# Editing a nanobody against an antibiotic biosynthesis monooxygenase

The target is an antibiotic biosynthesis monooxygenase from Pseudomonadota.

Target sequence: MSDQIEVVAVLQAKPGHEAALEAAAKACIAPTRAENGCISYVLHVDTNKAGKLVFIESWTDKPALDAHMQTAHFKTLAGQLEELVDGGASAVTIDVLKKIA

Starting nanobody, numbered sequentially along the chain: QVQLVESGGGLVQAGASLRLSCAASGSISAVLILGVGWYRQAPGKQRELVAAISAITGDTNYADSVKGRFTISRDRAKNMVYLQMNSLKPEDTAVYYCNFRYIYKGETEESWGQGTQVTVSS

Modelled complex:
């Protein structure tokens, strides 16, 4: 069985904070892509909902994702979520997925 | 900050079951929860991990001494964490502590409850 995992993380900006959330999320991209075990890390915007950002990610295994969440760049983004995300940091959803087809 | 309150402890006979509950409150919307778990400490012993759930991956981790007997679960909507303890043994006697690990304002922090006593008589 492959240990590779896919991650979908969804962040909805508070009204008026769309650009700030986008900038904060973008700042996390280059350092994340440099991490061991990061296969891909791509930020998307929802075409139908203003300010909805989606990370679609691939990691070699769950320990690699765990390590990612201890990095300074992840913690910096996580610390901004209360101010920038509608519903606060706890409203961010993260789905960890295994490819089956 | 997150505050934790444990409940469900008590005195039971060997072979019995107990369910511990942990209620989280406070600045829940301000934190990104990374993991939740149960630890225990018997008199004269160091605190040891019993069971944990990654809030991100859903993976569980159990101490070898409790595998197959204890089950950790989480109700994210109610901010509750549970420990179902079956087939209890005198060796399970300890104070049980709930733990949340989370990011608050860019820093990793932990919160601990005050503990709930579990006593298993032979």
């Amino acid at each position: 069985m492959s240990d590779q995992i896919e991650v979908v993380a969804v962040l909805q900006a508070k009204p008026g904070h769309e650009a700030a959330l986008e900038a904060a999320a973008k700042a996390c991209i280059a350092p994340t892509r440099a991490e061991n075990g990061c296969i891909s890390y791509v930020l998307h915007v929802d075409t139908n909902k203003a300010g909805k950002l989606v990370f679609i990610e691939s990691w070699t295994d769950k320990p690699a994702l765990d390590a990612h969440m201890q990095t300074a760049h992840f913690k910096t983004l996580a610390g901004q979520l209360e101010e920038l995300v509608d519903g606060g940091a706890s409203a961010v959803t993260i789905d960890v997925l295994k490819k089956i087809a | 900050q997150v505050q934790l309150v444990e409940s469900g402890g008590g005195l039971v006979q060997a072979g019995a079951s107990l369910r511990l509950s942990c209620a989280a409150s406070g600045s829940i919307s301000a934190v990104l929860i990374l993991g939740v778990g149960w630890y225990r400490q018997a008199p004269g012993k160091q605190r040891e991990l019993v069971a944990a759930i990654s809030a991100i991956t859903g993976d569980t981790n159990y101490a070898d001494s409790v595998k197959g007997r204890f089950t950790i679960s989480r109700d994210r909507a109610k901010n509750m964490v549970y420990l179902q303890m079956n087939s209890l043994k005198p060796e399970d006697t300890a104070v049980y502590y709930c733990n949340f690990r989370y990011i608050y304002k860019g820093e990793t922090e932990e919160s601990w409850g005050q503990g709930t006593q579990v006593t298993v008589s032979s």

Every structure and binding outcome here comes from computation, with nothing measured at the bench.

## 1. D59F

D59F is predicted to impair binding severely. In the starting design, the binder's Asp59 in CDR2 lies against the target's helical Lys62 and forms a salt bridge with it. Phenylalanine has no charge to offer the lysine, and the mutant finds no reliable binding pose. Losing the ion pair is a likely cause, although the ring's bulk may contribute.

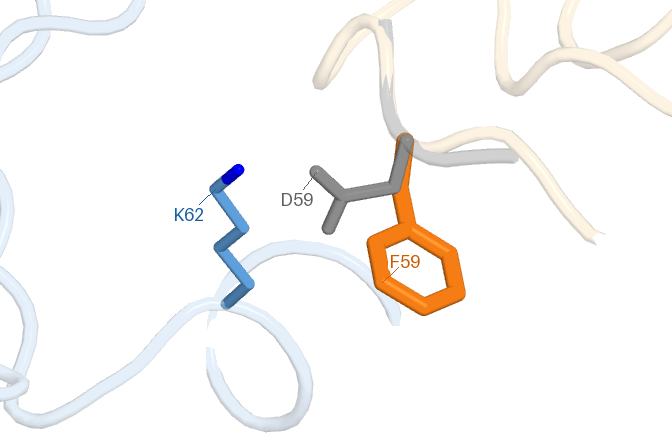
D59F near the target's Lys62, with the old side chain in gray, the new one in orange and target residues in blue. These views use one predicted model apiece and draw its polar contacts as dashes; a bond that most other predictions lack is treated as absent in the text.

## 2. I28Y + I56T

This mutant underperforms the starting design in silico by a wide margin. The binder's Ile28 in CDR1 only grazes the target's Ser90, while Ile56 in CDR2 nestles against the target's Met69 and Ile94. Threonine keeps isoleucine's branching but is smaller and more polar, plausibly a poor match for those greasy partners. With no dependable pose, its effect cannot be separated from that of the large tyrosine.

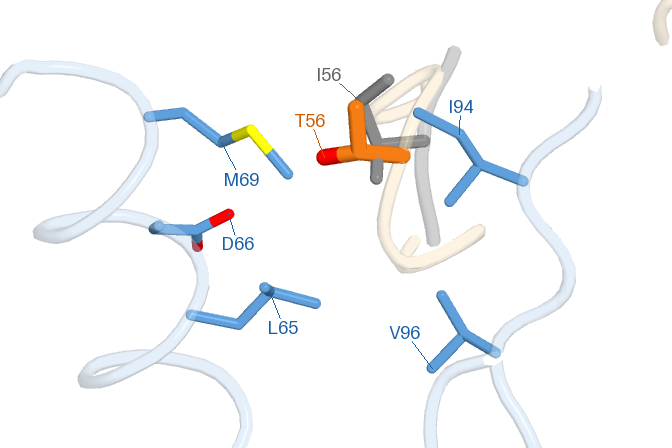
I56T with the target's Leu65, Asp66, Met69, Ile94 and Val96.

## 3. S29A + L34H

With S29A + L34H, the nanobody is predicted to bind far more weakly. Both positions are in CDR1: Ser29 makes backbone hydrogen bonds to the target's Ala89 and Ser90, and Leu34 brushes the target's Met69 and Gln70. Alanine could in principle keep those bonds, and histidine puts a polar ring in place of a hydrocarbon. The complex becomes too uncertain to show which edit matters.

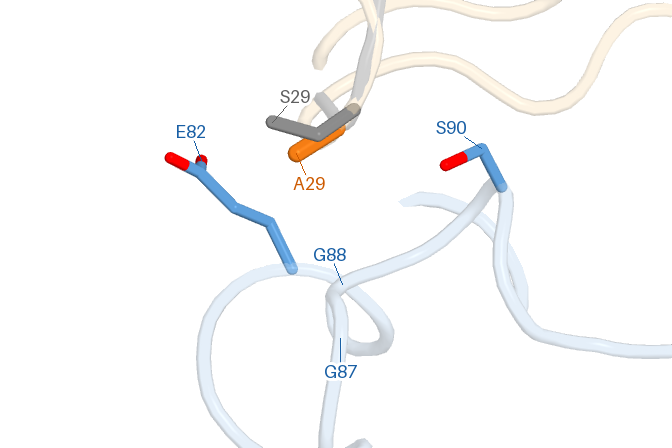
S29A with the target's Glu82, Gly87, Gly88 and Ser90.

## 4. S29I

S29I is predicted to impair binding. The binder's new isoleucine retains serine's backbone hydrogen bonds to the target's Ala89 and Ser90, and it adds a contact with Gly87 in a target loop. Since those bonds survive, the contacts do not explain the decline. The starting nanobody remains the working design.

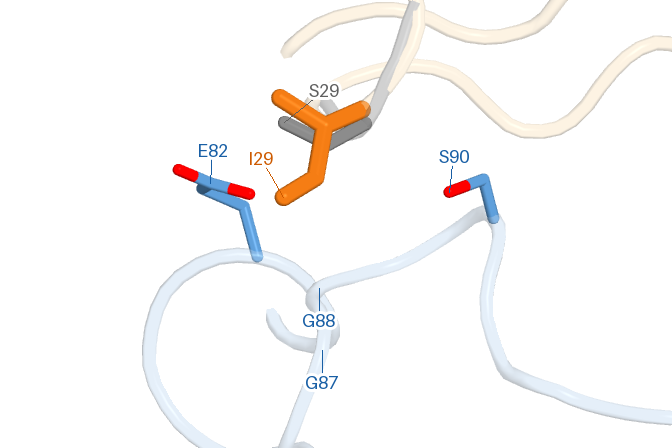
S29I with the target's Glu82, Gly87, Gly88 and Ser90.

## 5. T108L

Much weaker binding is predicted for T108L. The binder's Thr108 in CDR3 hydrogen-bonds to Lys75 on a target helix. Leucine's side chain cannot take part in such a bond, and the mutant has no convincing placement on the target. This suggests that a small polar residue suits the spot.

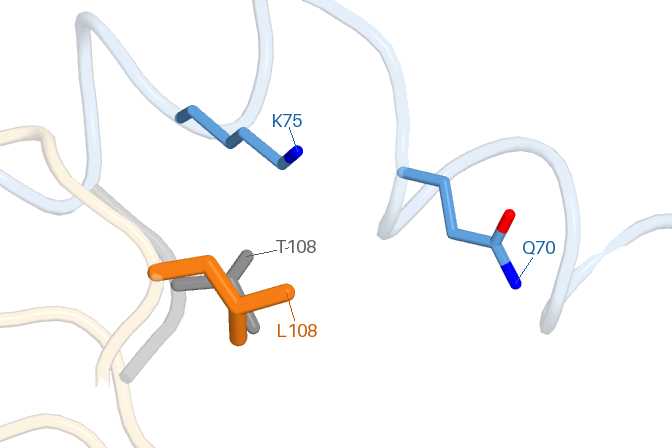
T108L with the target's Gln70 and Lys75.

## 6. S29N + I56S

In silico, S29N + I56S underperforms badly. Asparagine enlarges the binder residue whose backbone pairs with the target's Ala89 and Ser90, while serine removes most of the hydrocarbon that Ile56 rests on the target's Met69 and Ile94. No trustworthy pose emerges. Both mutants with a polar residue at 56 have now fared poorly, but each carries a second edit that could be responsible.

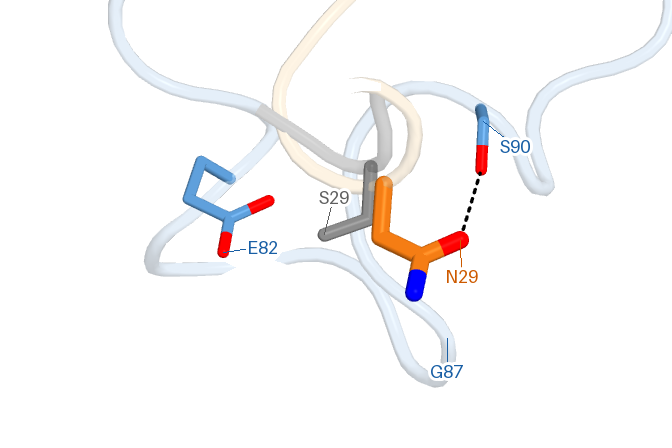
S29N with the target's Glu82, Gly87 and Ser90.

## 7. I56F

The I56F mutant is predicted to bind more weakly than the working design. Phenylalanine keeps the binder's contacts with the target's Met69 and Ile94 and also reaches the target's Phe74. Hydrophobicity and extra contact are therefore not enough here. One possible reading is that the site fits isoleucine's compact, branched shape better than a flat ring.

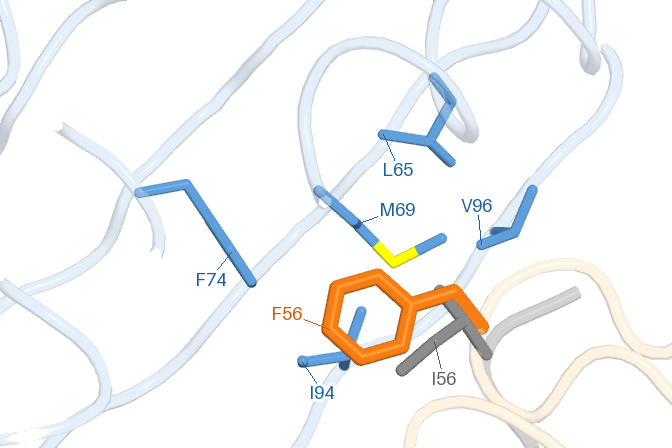
I56F with the target's Leu65, Met69, Phe74, Ile94 and Val96.

## 8. D59Y

D59Y is predicted to impair binding sharply. Tyrosine's hydroxyl can form hydrogen bonds, but it cannot supply the negative charge that the binder's Asp59 presents to the target's Lys62. As with phenylalanine, the pose is unresolved. Both results fit a need for the salt bridge, though two aromatic replacements cannot distinguish lost charge from added size.

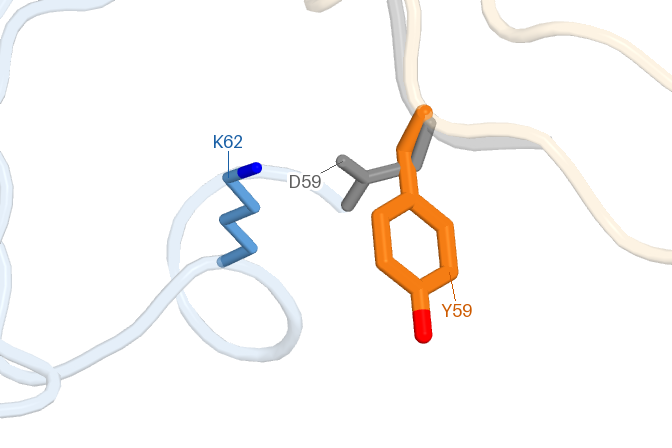
D59Y laid onto the earlier design's pose, with the target's Lys62.

## 9. L32W + R101T

L32W + R101T outperforms the starting design in silico. In CDR1, the binder's Leu32 leans only on the target's Phe74. Tryptophan spreads across Met69, Phe74, Ala78, Leu81, Val92 and Ile94, a hydrophobic patch drawn from helix, loop and strand that seems well suited to its broad ring. In CDR3, Arg101 skims the target's Gln70, whereas threonine makes no lasting contact.

Elsewhere, the binder's Ser54 gains a hydrogen bond to the target's Asp66, and Ser29 loses its backbone bond to the target's Ser90. This mutant alone cannot divide the credit between its edits, and both carry forward into the working design.

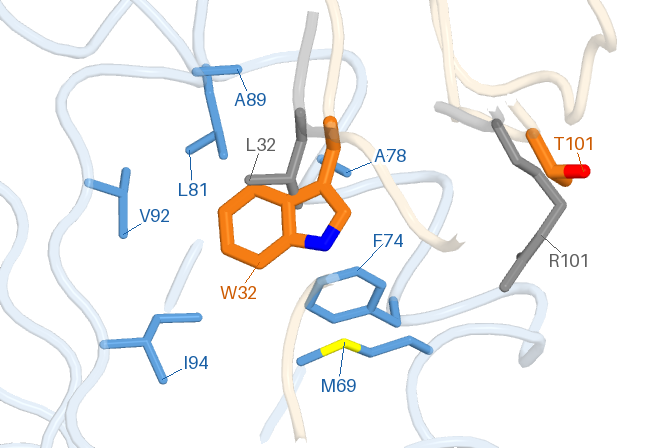
L32W + R101T with the target's Met69, Phe74, Ala78, Leu81, Ala89, Val92 and Ile94.

## 10. I56L + G106D

A large drop in binding is predicted for I56L + G106D. The binder's Leu56 keeps isoleucine's partners on the target, Met69 and Ile94, and adds Leu65 and Val96. In CDR3, Asp106 stays at the fringe of the target's Lys75 and Gly79, as glycine does, with no salt bridge to the lysine. These contacts do not account for the loss. Altered branching at 56 or an unpaired charge at 106 could each be costly.

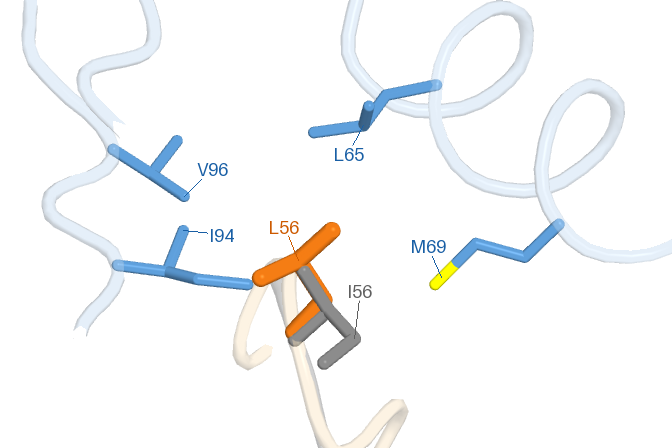
I56L with the target's Leu65, Met69, Ile94 and Val96.

## 11. W32L

The reversion W32L, which leaves Thr101 in place, underperforms the working design in silico. The binder's residue 32 retreats from the broad hydrophobic patch to the target's Phe74 alone. The Ser29 backbone bond to the target's Ser90 returns, and the Ser54 bond to the target's Asp66 disappears. This isolates tryptophan as a contributor and ties both hydrogen-bond shifts to it. Covering the patch appears to be worth the lost backbone bond, and Trp32 stays.

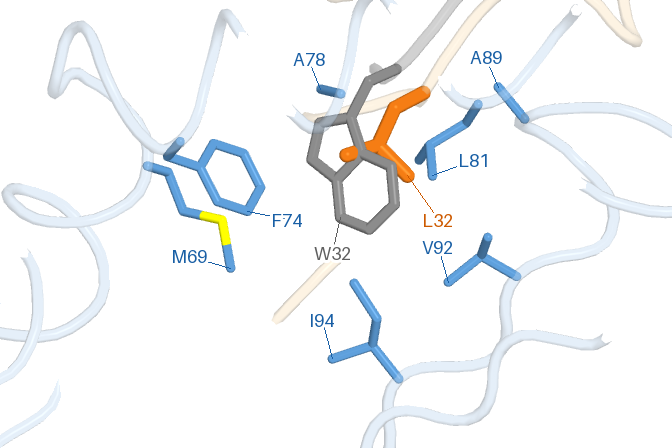
W32L with the target's Met69, Phe74, Ala78, Leu81, Ala89, Val92 and Ile94.

## 12. L34A

L34A is predicted to impair binding drastically. The binder's Leu34 has only glancing contact with the target's Met69 and Gln70, yet trimming it to a methyl group leaves no credible pose. So light a contact hardly explains this. Leucine may help support the shape of CDR1, which would also fit the earlier result for the mutant containing His34.

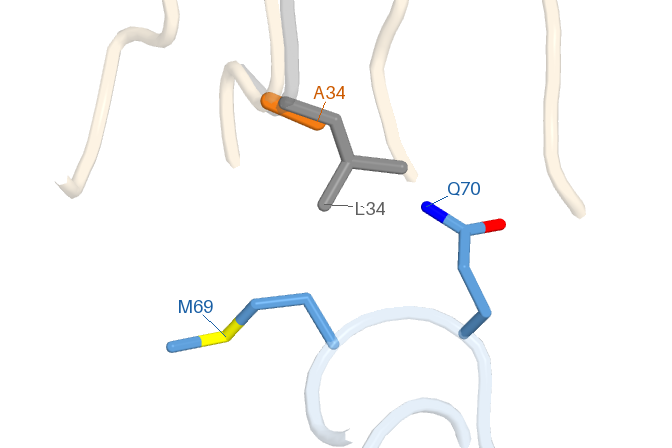
L34A with the target's Met69 and Gln70.

## 13. I28L + G106R

This pair is predicted to make the nanobody bind far more weakly. The binder's Ile28 sits at the margin of the target's Ser90, and leucine mainly changes its branching. Arginine replaces Gly106 with a long, positive side chain near the target's Lys75, where repulsion or crowding is conceivable. The mutant cannot be placed with confidence, so neither edit can be singled out.

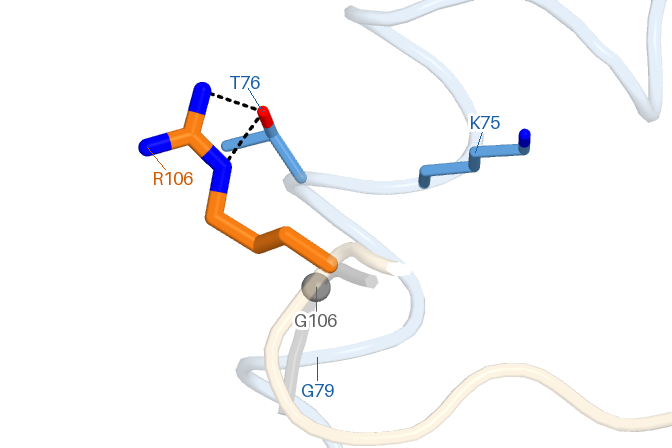
G106R with the target's Lys75, Thr76 and Gly79.

## 14. G106A

G106A is predicted to improve binding. The binder's alanine keeps glycine's faint contacts with the target's Lys75 and Gly79 and also grazes Thr76, while the binder's Ile56 loses contact with the target's Ile94. Such small shifts offer little explanation. A methyl group may steady CDR3 without the bulk or charge of aspartate and arginine, though those were tried only alongside other edits. Ala106 joins the working design.

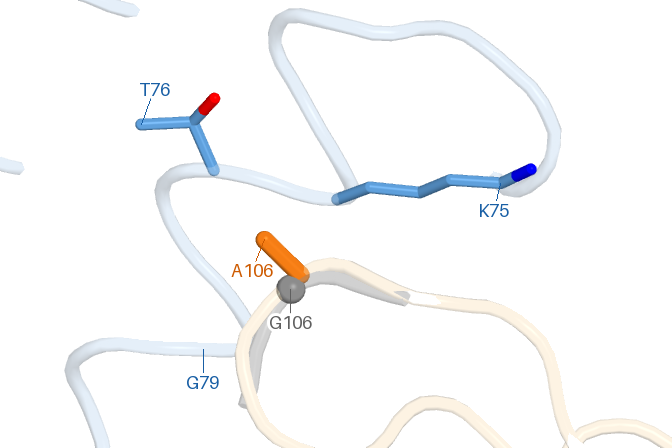
G106A with the target's Lys75, Thr76 and Gly79.

## 15. T108P

T108P heavily underperforms the working design in silico. Proline removes the hydroxyl from the binder's Thr108, which hydrogen-bonds to the target's Lys75, and it also constrains the backbone. No reliable pose remains. Leucine and proline differ greatly in shape, so their shared lack of a polar side chain is a reasonable explanation for both results.

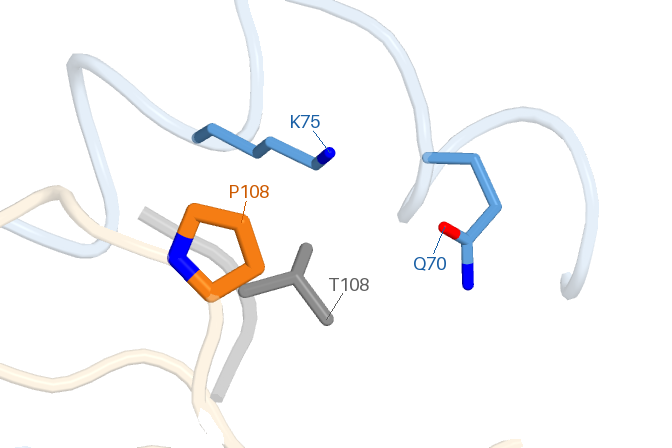
T108P laid onto the earlier design's pose, with the target's Gln70 and Lys75.

## 16. S54K

With S54K, the nanobody is predicted to bind more tightly. The binder's Ser54 in CDR2 hydrogen-bonds to the target's helical Asp66. Lysine instead lies against that aspartate and forms a salt bridge with it, and the binder's Ile56 regains contact with the target's Ile94. Complementary charge is the likely source of the gain, and the edit is kept.

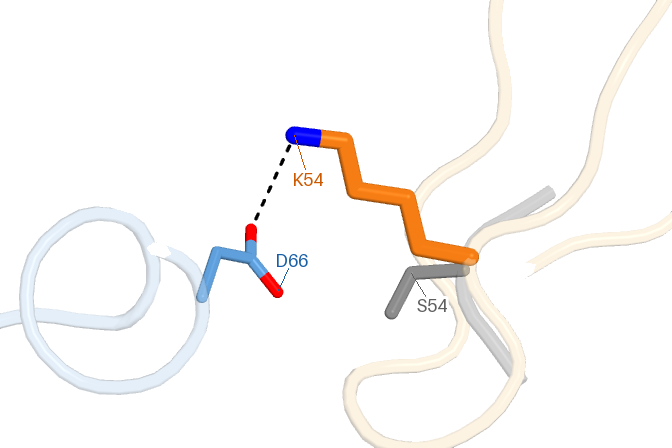
S54K with the target's Asp66.

## The best design and what the target favors

The best design carries L32W + S54K + R101T + G106A. It far outperforms the starting nanobody in silico, and its interface is predicted with confidence.

Final sequence: QVQLVESGGGLVQAGASLRLSCAASGSISAVWILGVGWYRQAPGKQRELVAAIKAITGDTNYADSVKGRFTISRDRAKNMVYLQMNSLKPEDTAVYYCNFTYIYKAETEESWGQGTQVTVSS

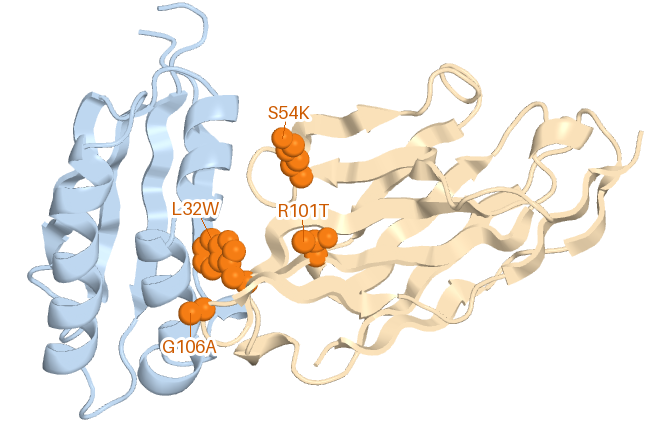
The whole final complex, with the target in pale blue, the binder in pale orange and the side chains that differ from the start as orange spheres.

The predictions favor a hydrophobic center built on a large aromatic residue at binder position 32, where tryptophan covers the target's Met69, Phe74, Ala78, Leu81, Val92 and Ile94. Around it, the binder's Leu34 rests on Met69, Ile56 on Met69 and Ile94, and Ile103 on Phe74, Lys75 and Ala78.

At the edges, they favor matched polar partners: a positive residue at binder position 54 for the target's Asp66, an acidic one at 59 for Lys62, and threonine at 108 for Lys75. Asp59 also lies near the target's like-charged Asp66, a possible remaining cost. Serine is preferred at 29, where the backbone pairs with the target's Ala89, and alanine at 106. The binder's Ala30 against Glu82 and Thr57 against Lys62 and Leu65 complete the interface, though neither they nor Ile103 are varied here.

The predictions argue against aromatics at binder positions 56 and 59, nonpolar replacements at 108, isoleucine at 29, and shrinking 32 or 34. Polar residues at 56, charges at 106 and changes at 28 are also suspect, but only on the evidence of paired edits. Added contact is favored where its shape and chemistry appear to suit the target, as with Trp32 and Lys54, and it is no guarantee of a gain elsewhere.